The target is a YokE-like PH domain-containing protein from Bacilli.

Target sequence: MAKIDKLKEQAIAHLDPNETVFATVMGAYETKTMGHETLRNGVFLATDKRIFFYGKRTFGYDSEMFPYENISSLEMGKGFMGHKISFFASGNKVKMKYIQQGDVQKFIEHVKSSIGKKSTAEQVNTTPTNDSVVDEIKKFAELKEQGILSEEEFQAKKKQLLGI

Starting binder sequence: DEDENESSQDYLARMLLKGLNGYKRYLRERGDEEELRRVEEVERMLRRQHRAGEYFSGRLIRMLDRIFDRFERRLKRDQ

Every structure and every effect on binding described here is a computed prediction, not a measurement.

The first variant is Leu12Phe + Leu16Lys, both in the binder's first helix, where Leu12 rests against target Leu39 and Asn41, and Leu16 against target Tyr98. Predicted binding is greatly reduced, so the starting design remains the parent sequence. The variant cannot be placed reliably on the target, leaving no contacts to inspect. A bulky ring and a new charge could each disturb packing that suits leucine.

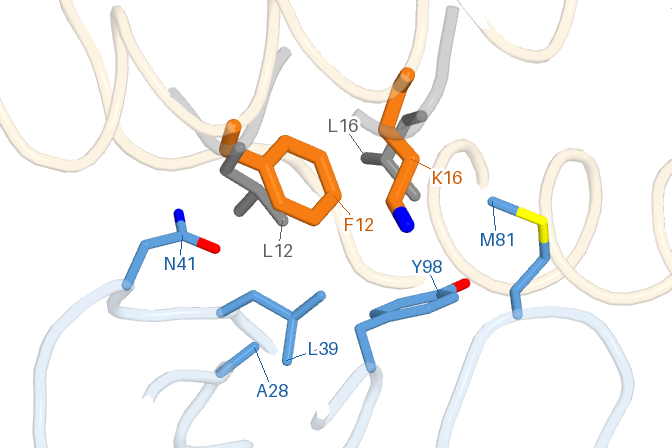
Leu12Phe + Leu16Lys near target Leu39, Asn41 and Tyr98, with old side chains in gray, new ones in orange and target residues in blue. Here and below, any dashes link polar atoms that lie close in one sampled model; only those that persist from model to model count as bonds in the text.

Ser8Ala + Arg62Lys alters two polar contacts. Ser8, in helix 1, hydrogen-bonds to the backbone of target Asn41 and Lys56, while Arg62, in helix 3, forms a salt bridge with target Glu37. The pair is expected to hurt. Alanine still packs against Asn41 but makes none of those hydrogen bonds, and lysine only grazes Glu37. Either loss could be responsible.

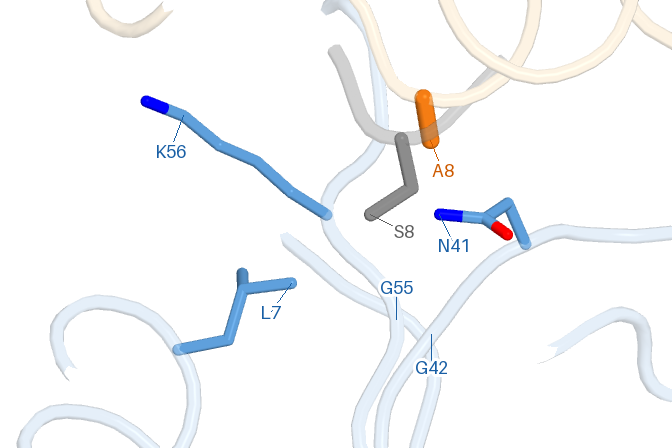
Ser8Ala beside target Asn41, Gly42, Gly55 and Lys56.

Gln9Glu + Gly22Gln changes helix 1, where Gln9 hydrogen-bonds to the backbone of target Leu39 and Asn41 and Gly22 has no lasting target contact. This variant is predicted to be beneficial and becomes the parent sequence. Glu9 gives up those bonds and lies loosely by target Lys56, Arg57 and Thr58, while Gln22 reaches target Phe80. An acid near basic residues and added packing against a ring are both plausible gains.

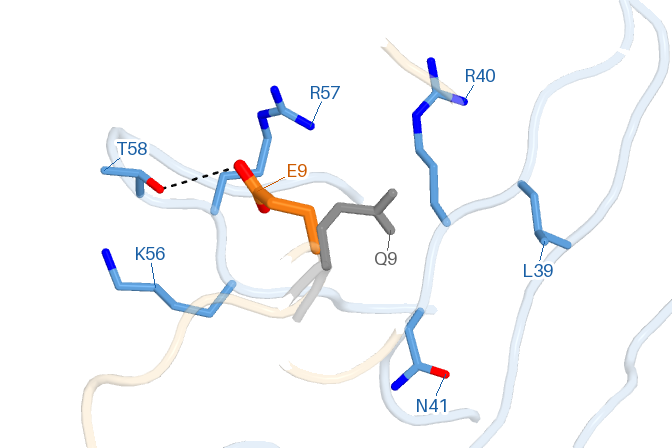
Gln9Glu among target Leu39, Asn41, Lys56, Arg57 and Thr58.

In Leu16Lys + Leu64Pro, both leucines adjoin target Tyr98, Leu16 closely and Leu64, in helix 3, only marginally. The variant is far inferior by the score. The binder shifts on the target, and its Gln22 leaves target Phe80, although Lys16 still meets Tyr98. Proline lacks the backbone NH needed for helical hydrogen bonding and may distort helix 3, but the lysine's charge could also contribute.

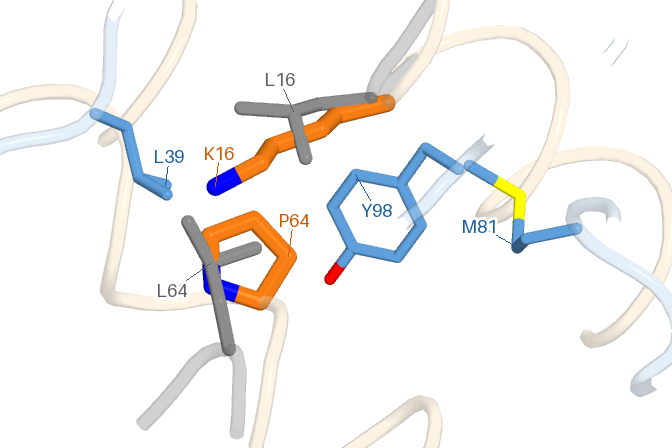
Leu16Lys + Leu64Pro with target Leu39, Met81 and Tyr98.

Next comes Ser8Asp + Leu16Gln + Tyr55Phe. Ser8 contacts target Asn41 and Lys56, Leu16 meets target Tyr98, and the loop residue Tyr55 lies against target Arg40 and hydrogen-bonds to target Arg57. Predicted binding is essentially unchanged, and the parent sequence stays. Asp8 gains a salt bridge to target Lys3, Gln16 keeps the Tyr98 contact, and Phe55, lacking a hydroxyl, loses its hydrogen bond. Gains and losses may cancel.

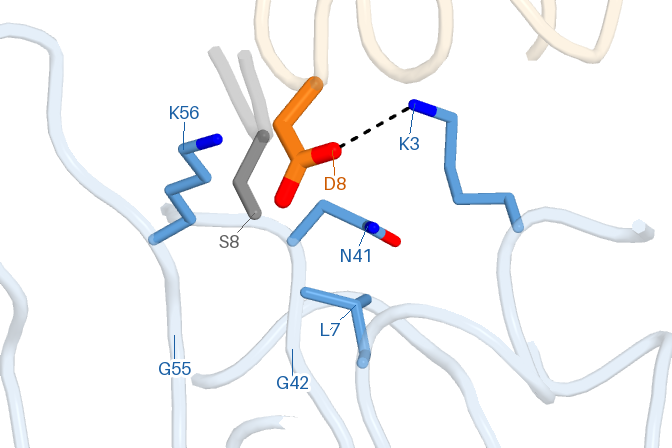
Ser8Asp near target Lys3, Asn41 and Lys56.

Leu12Ala + Phe68Tyr shortens the side chain against target Leu39 and Asn41, and adds a hydroxyl to a helix 3 ring that contacts target Phe80, Met81 and Tyr98. It is predicted to weaken binding. Tyr68 keeps the same partners, whereas Ala12 no longer reaches Leu39. Lost hydrophobic packing is the likelier cause, though neither mutation is tested alone.

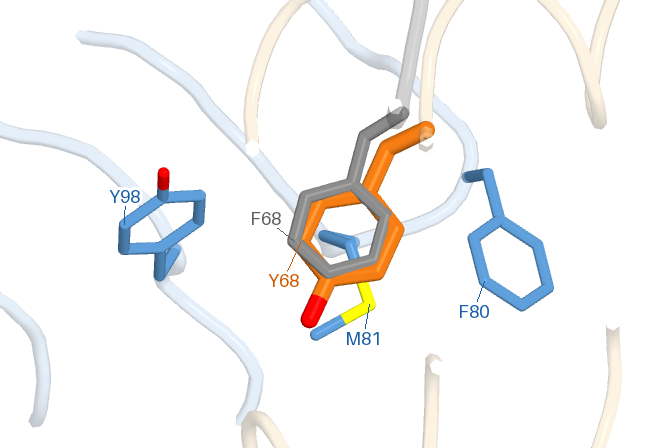
Phe68Tyr with target Phe80, Met81 and Tyr98.

Glu4Pro + Gln22Phe replaces a residue in the binder's N-terminal loop that brushes target Met1 and Lys6, along with the glutamine against target Phe80. Predicted binding is improved, and both mutations are carried forward. Pro4 settles against Met1 and Lys6, Phe22 keeps the Phe80 contact, and binder Glu2 now engages target Lys3. Proline may steady the loop by restricting its backbone, and phenylalanine may offer Phe80 a better nonpolar partner.

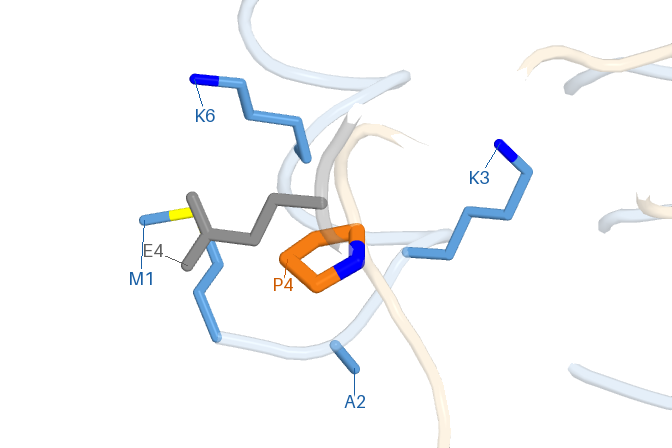
Glu4Pro beside target Met1, Ala2, Lys3 and Lys6.

Glu2Asp + Ser7Thr + Met15Leu makes three conservative changes. In the loop, Glu2 contacts target Lys3 and Ser7 target Thr58; in helix 1, Met15 lies against target Tyr98 and Gln100. The set is predicted to be neutral and is not kept. Asp2 retains a hydrogen bond to the Lys3 backbone, Thr7 leaves Thr58, and Leu15 adds target Met81 to its partners. The similar side chains seem to do broadly similar work.

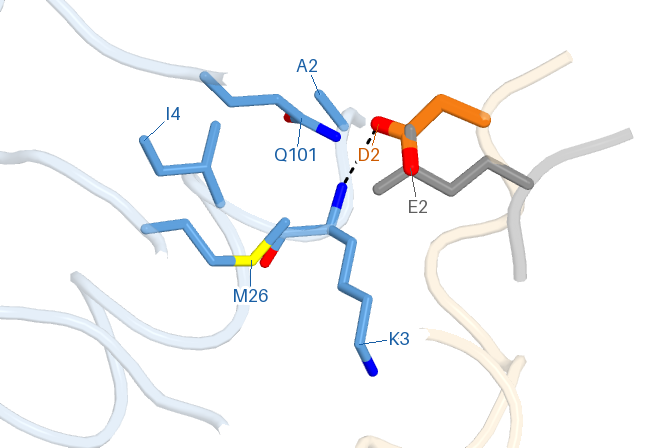
Glu2Asp near target Ala2, Lys3 and Ile4.

Met15Leu + Arg74Lys revisits the methionine against target Tyr98 and Gln100, now with a helix 3 arginine that has no stable target contact. The variant is level with the parent sequence by the score and is set aside. Leu15 again adds target Met81, while binder Leu75 loses its packing against target Phe80. Position 15 appears to accept either hydrophobic side chain.

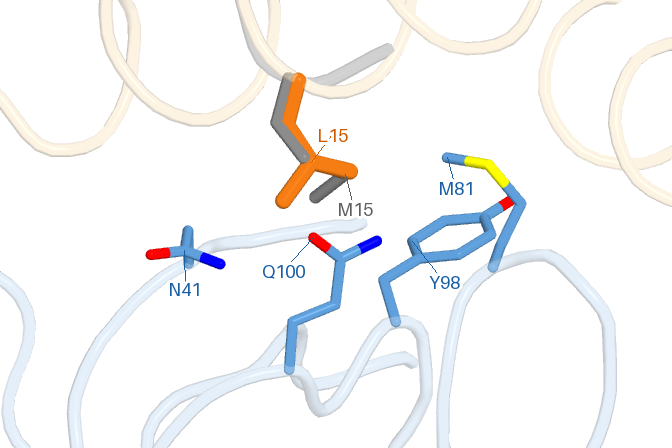
Met15Leu among target Asn41, Met81, Tyr98 and Gln100.

In Glu2Asp + Asn21Ser + Leu46Ile, only Glu2 engages the target, through packing and a hydrogen bond at Lys3; Asn21 is in helix 1 and Leu46 in helix 2. The combination is expected to help and becomes the parent sequence. Asp2 stays against Lys3 without the hydrogen bond, and neither Ser21 nor Ile46 gains a target partner. The contacts do not explain the improvement.

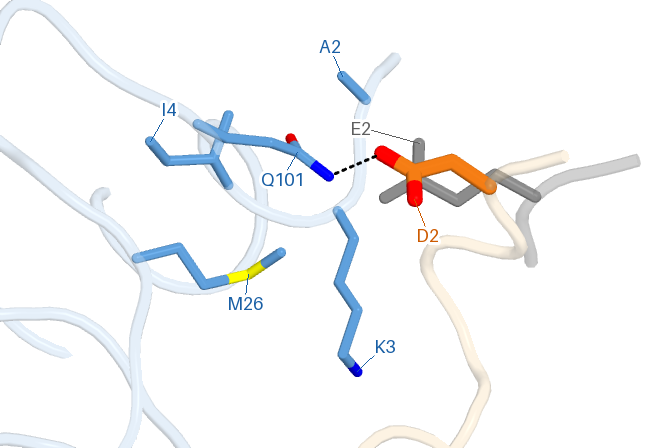
Glu2Asp with target Ala2, Lys3, Met26 and Gln101.

Glu6Asp + Leu12Val + Gly19Leu follows. Glu6, in the loop, makes a backbone hydrogen bond to target Lys3, Leu12 sits against target Leu39 and Asn41, and Gly19, in helix 1, skims target Phe80 and Met81. The variant is predicted to be strongly deleterious. No dependable bound arrangement emerges, so explanations are tentative: valine is shorter than leucine and less suited to helices, and leucine may not fit where glycine sits.

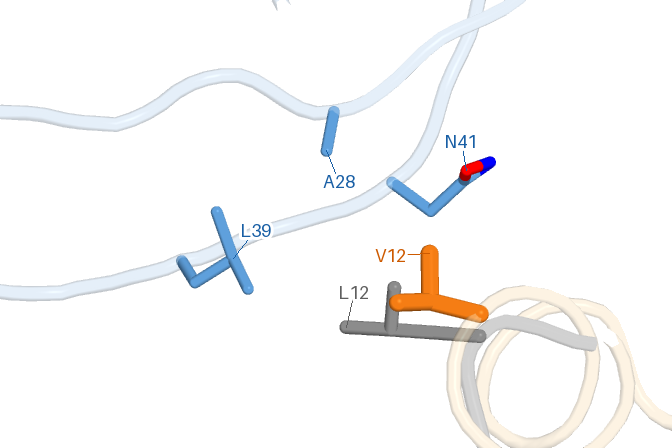
Leu12Val beside target Ala28, Leu39 and Asn41.

Ser7Leu + Ile61Tyr enlarges a loop serine lying loosely near target Lys3 and Lys56 to Thr58, and a helix 3 isoleucine nestled against target Glu37, Thr38 and Leu39. Predicted binding is sharply reduced. Tyr61 hydrogen-bonds to Glu37, but binder Ser8 and Glu9 lose bonds to the target backbone, and binder Leu12 parts from target Asn41. The added bulk may displace helix 1, costing more than the new bond returns.

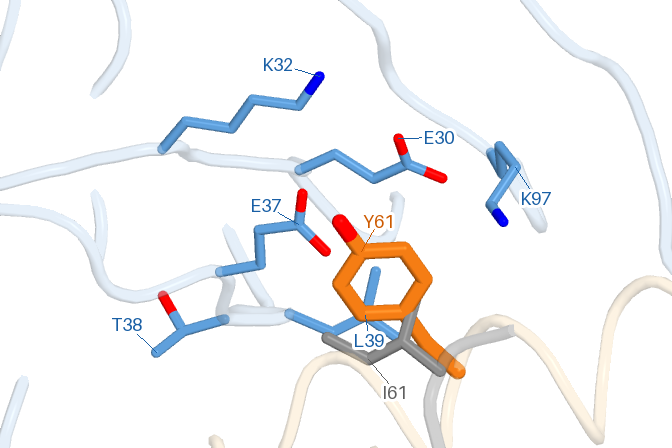
Ile61Tyr among target Glu30, Glu37, Thr38 and Leu39.

Pro4Met + Leu64Ala removes the proline against target Met1 and Lys6 and trims the leucine at the edge of target Tyr98. This is expected to hurt considerably. Met4 finds no steady partner, and binder Asn5 loses its hydrogen bond to target Lys6, consistent with a looser loop. Both variants that replace Leu64 fare very poorly, so it may support the binder's fold, though neither isolates it.

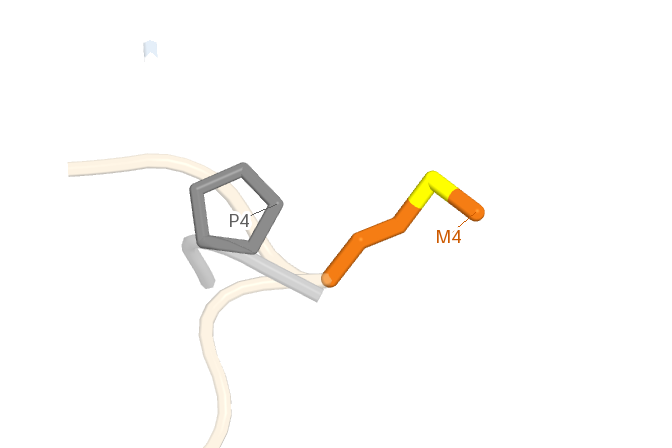
Pro4Met in the binder, with no target residue drawn.

Glu9Trp + Leu12Met acts on helix 1. In the parent sequence, Glu9 forms a salt bridge with target Arg57 and hydrogen-bonds to the backbone of target Thr58, while Leu12 contacts target Leu39 and Asn41. Predicted binding is about the same, and neither mutation is kept. Trp9 makes no lasting contact, but Met12 preserves leucine's partners and adds target Arg40. Flexible methionine seems to fit here and may offset the lost glutamate.

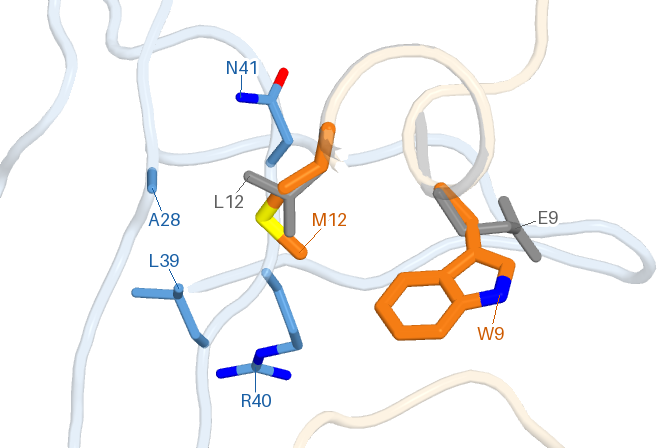
Glu9Trp + Leu12Met with target Ala28, Leu39, Arg40 and Asn41.

Asn5Tyr + Glu9Asp + Tyr11Glu changes the loop asparagine bonded to target Lys6, the glutamate paired with target Arg57, and a helix 1 tyrosine spanning target Lys3, Met26 and Asn41. The variant is inferior by the score. Tyr5 moves to target Thr58 and Phe59, Asp9 trades the salt bridge for a bond to the Asn41 backbone, and Glu11 retains only Met26. Binder Pro4 also loses its packing, so the cost may be spread over several sites.

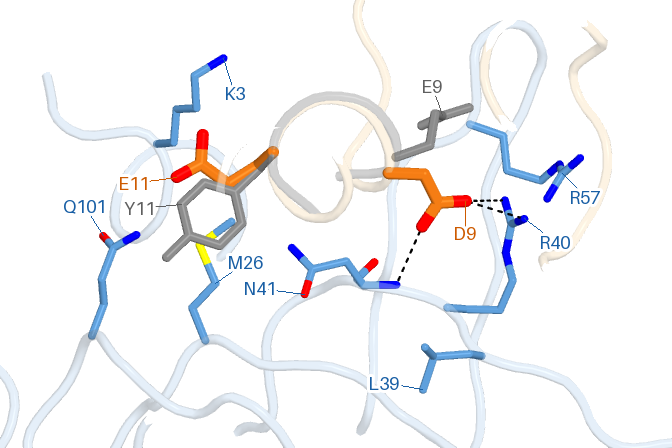
Glu9Asp + Tyr11Glu near target Lys3, Met26, Asn41 and Arg57.

Glu9Trp + Leu75Ala replaces the glutamate that engages target Arg57 and Thr58, plus a helix 3 leucine lightly touching target Phe80. It is predicted to be deleterious. Trp9 only brushes target Leu39 and Lys56, Ala75 has no steady contact, and binder Tyr55 loses its packing against Arg57. Since Glu9Trp is tolerated alongside Leu12Met, either the methionine compensates there or Leu75 matters more than its light contact suggests.

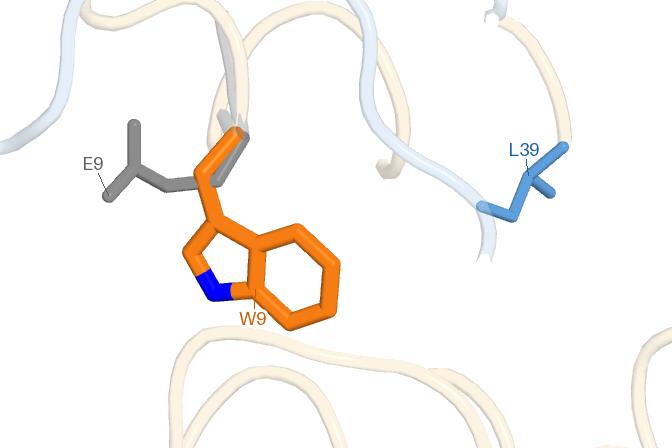
Glu9Trp beside target Leu39.

The best design overall carries Glu2Asp + Glu4Pro + Gln9Glu + Asn21Ser + Gly22Phe + Leu46Ile. It is far superior to the starting design by the score, and its interface is predicted with confidence.

Final binder sequence: DDDPNESSEDYLARMLLKGLSFYKRYLRERGDEEELRRVEEVERMIRRQHRAGEYFSGRLIRMLDRIFDRFERRLKRDQ

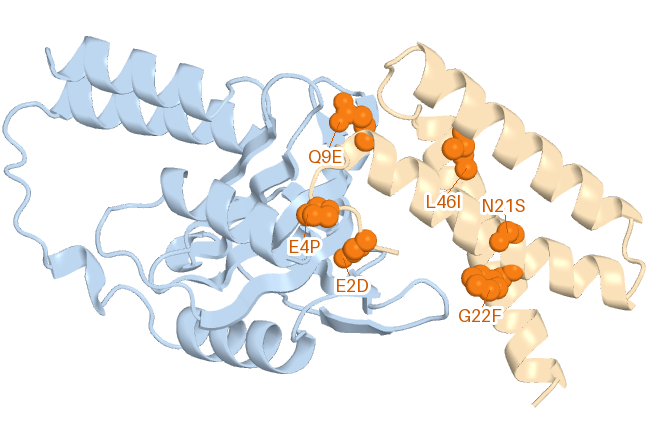
The final complex, with the target in pale blue, the binder in pale orange and side chains that differ from the start as orange spheres.

The predictions favor a binder that covers two largely nonpolar patches. Around target Leu39, that means leucine or perhaps methionine at binder position 12, with isoleucine at 61. Around target Phe80, Met81 and Tyr98, it means methionine or leucine at binder position 15, an uncharged residue such as leucine at 16, and aromatic rings at 22, 68 and 71.

Beside these patches, the favored binder has a small hydrogen-bonding residue at 8, glutamate at 9 facing target Arg57, tyrosine at 11 against target Met26, and proline at 4 by the target's N-terminus. Binder Arg62 and Asp65 supply salt bridges to target Glu37 and Lys97.

Because mutations always come in groups, the cautions are inferences. The predictions disfavor variants with a short or aromatic side chain at binder position 12, lysine at 16, alanine at 8, glutamate at 11, extra bulk at 19 or 61, or the loss of Pro4 or Leu64.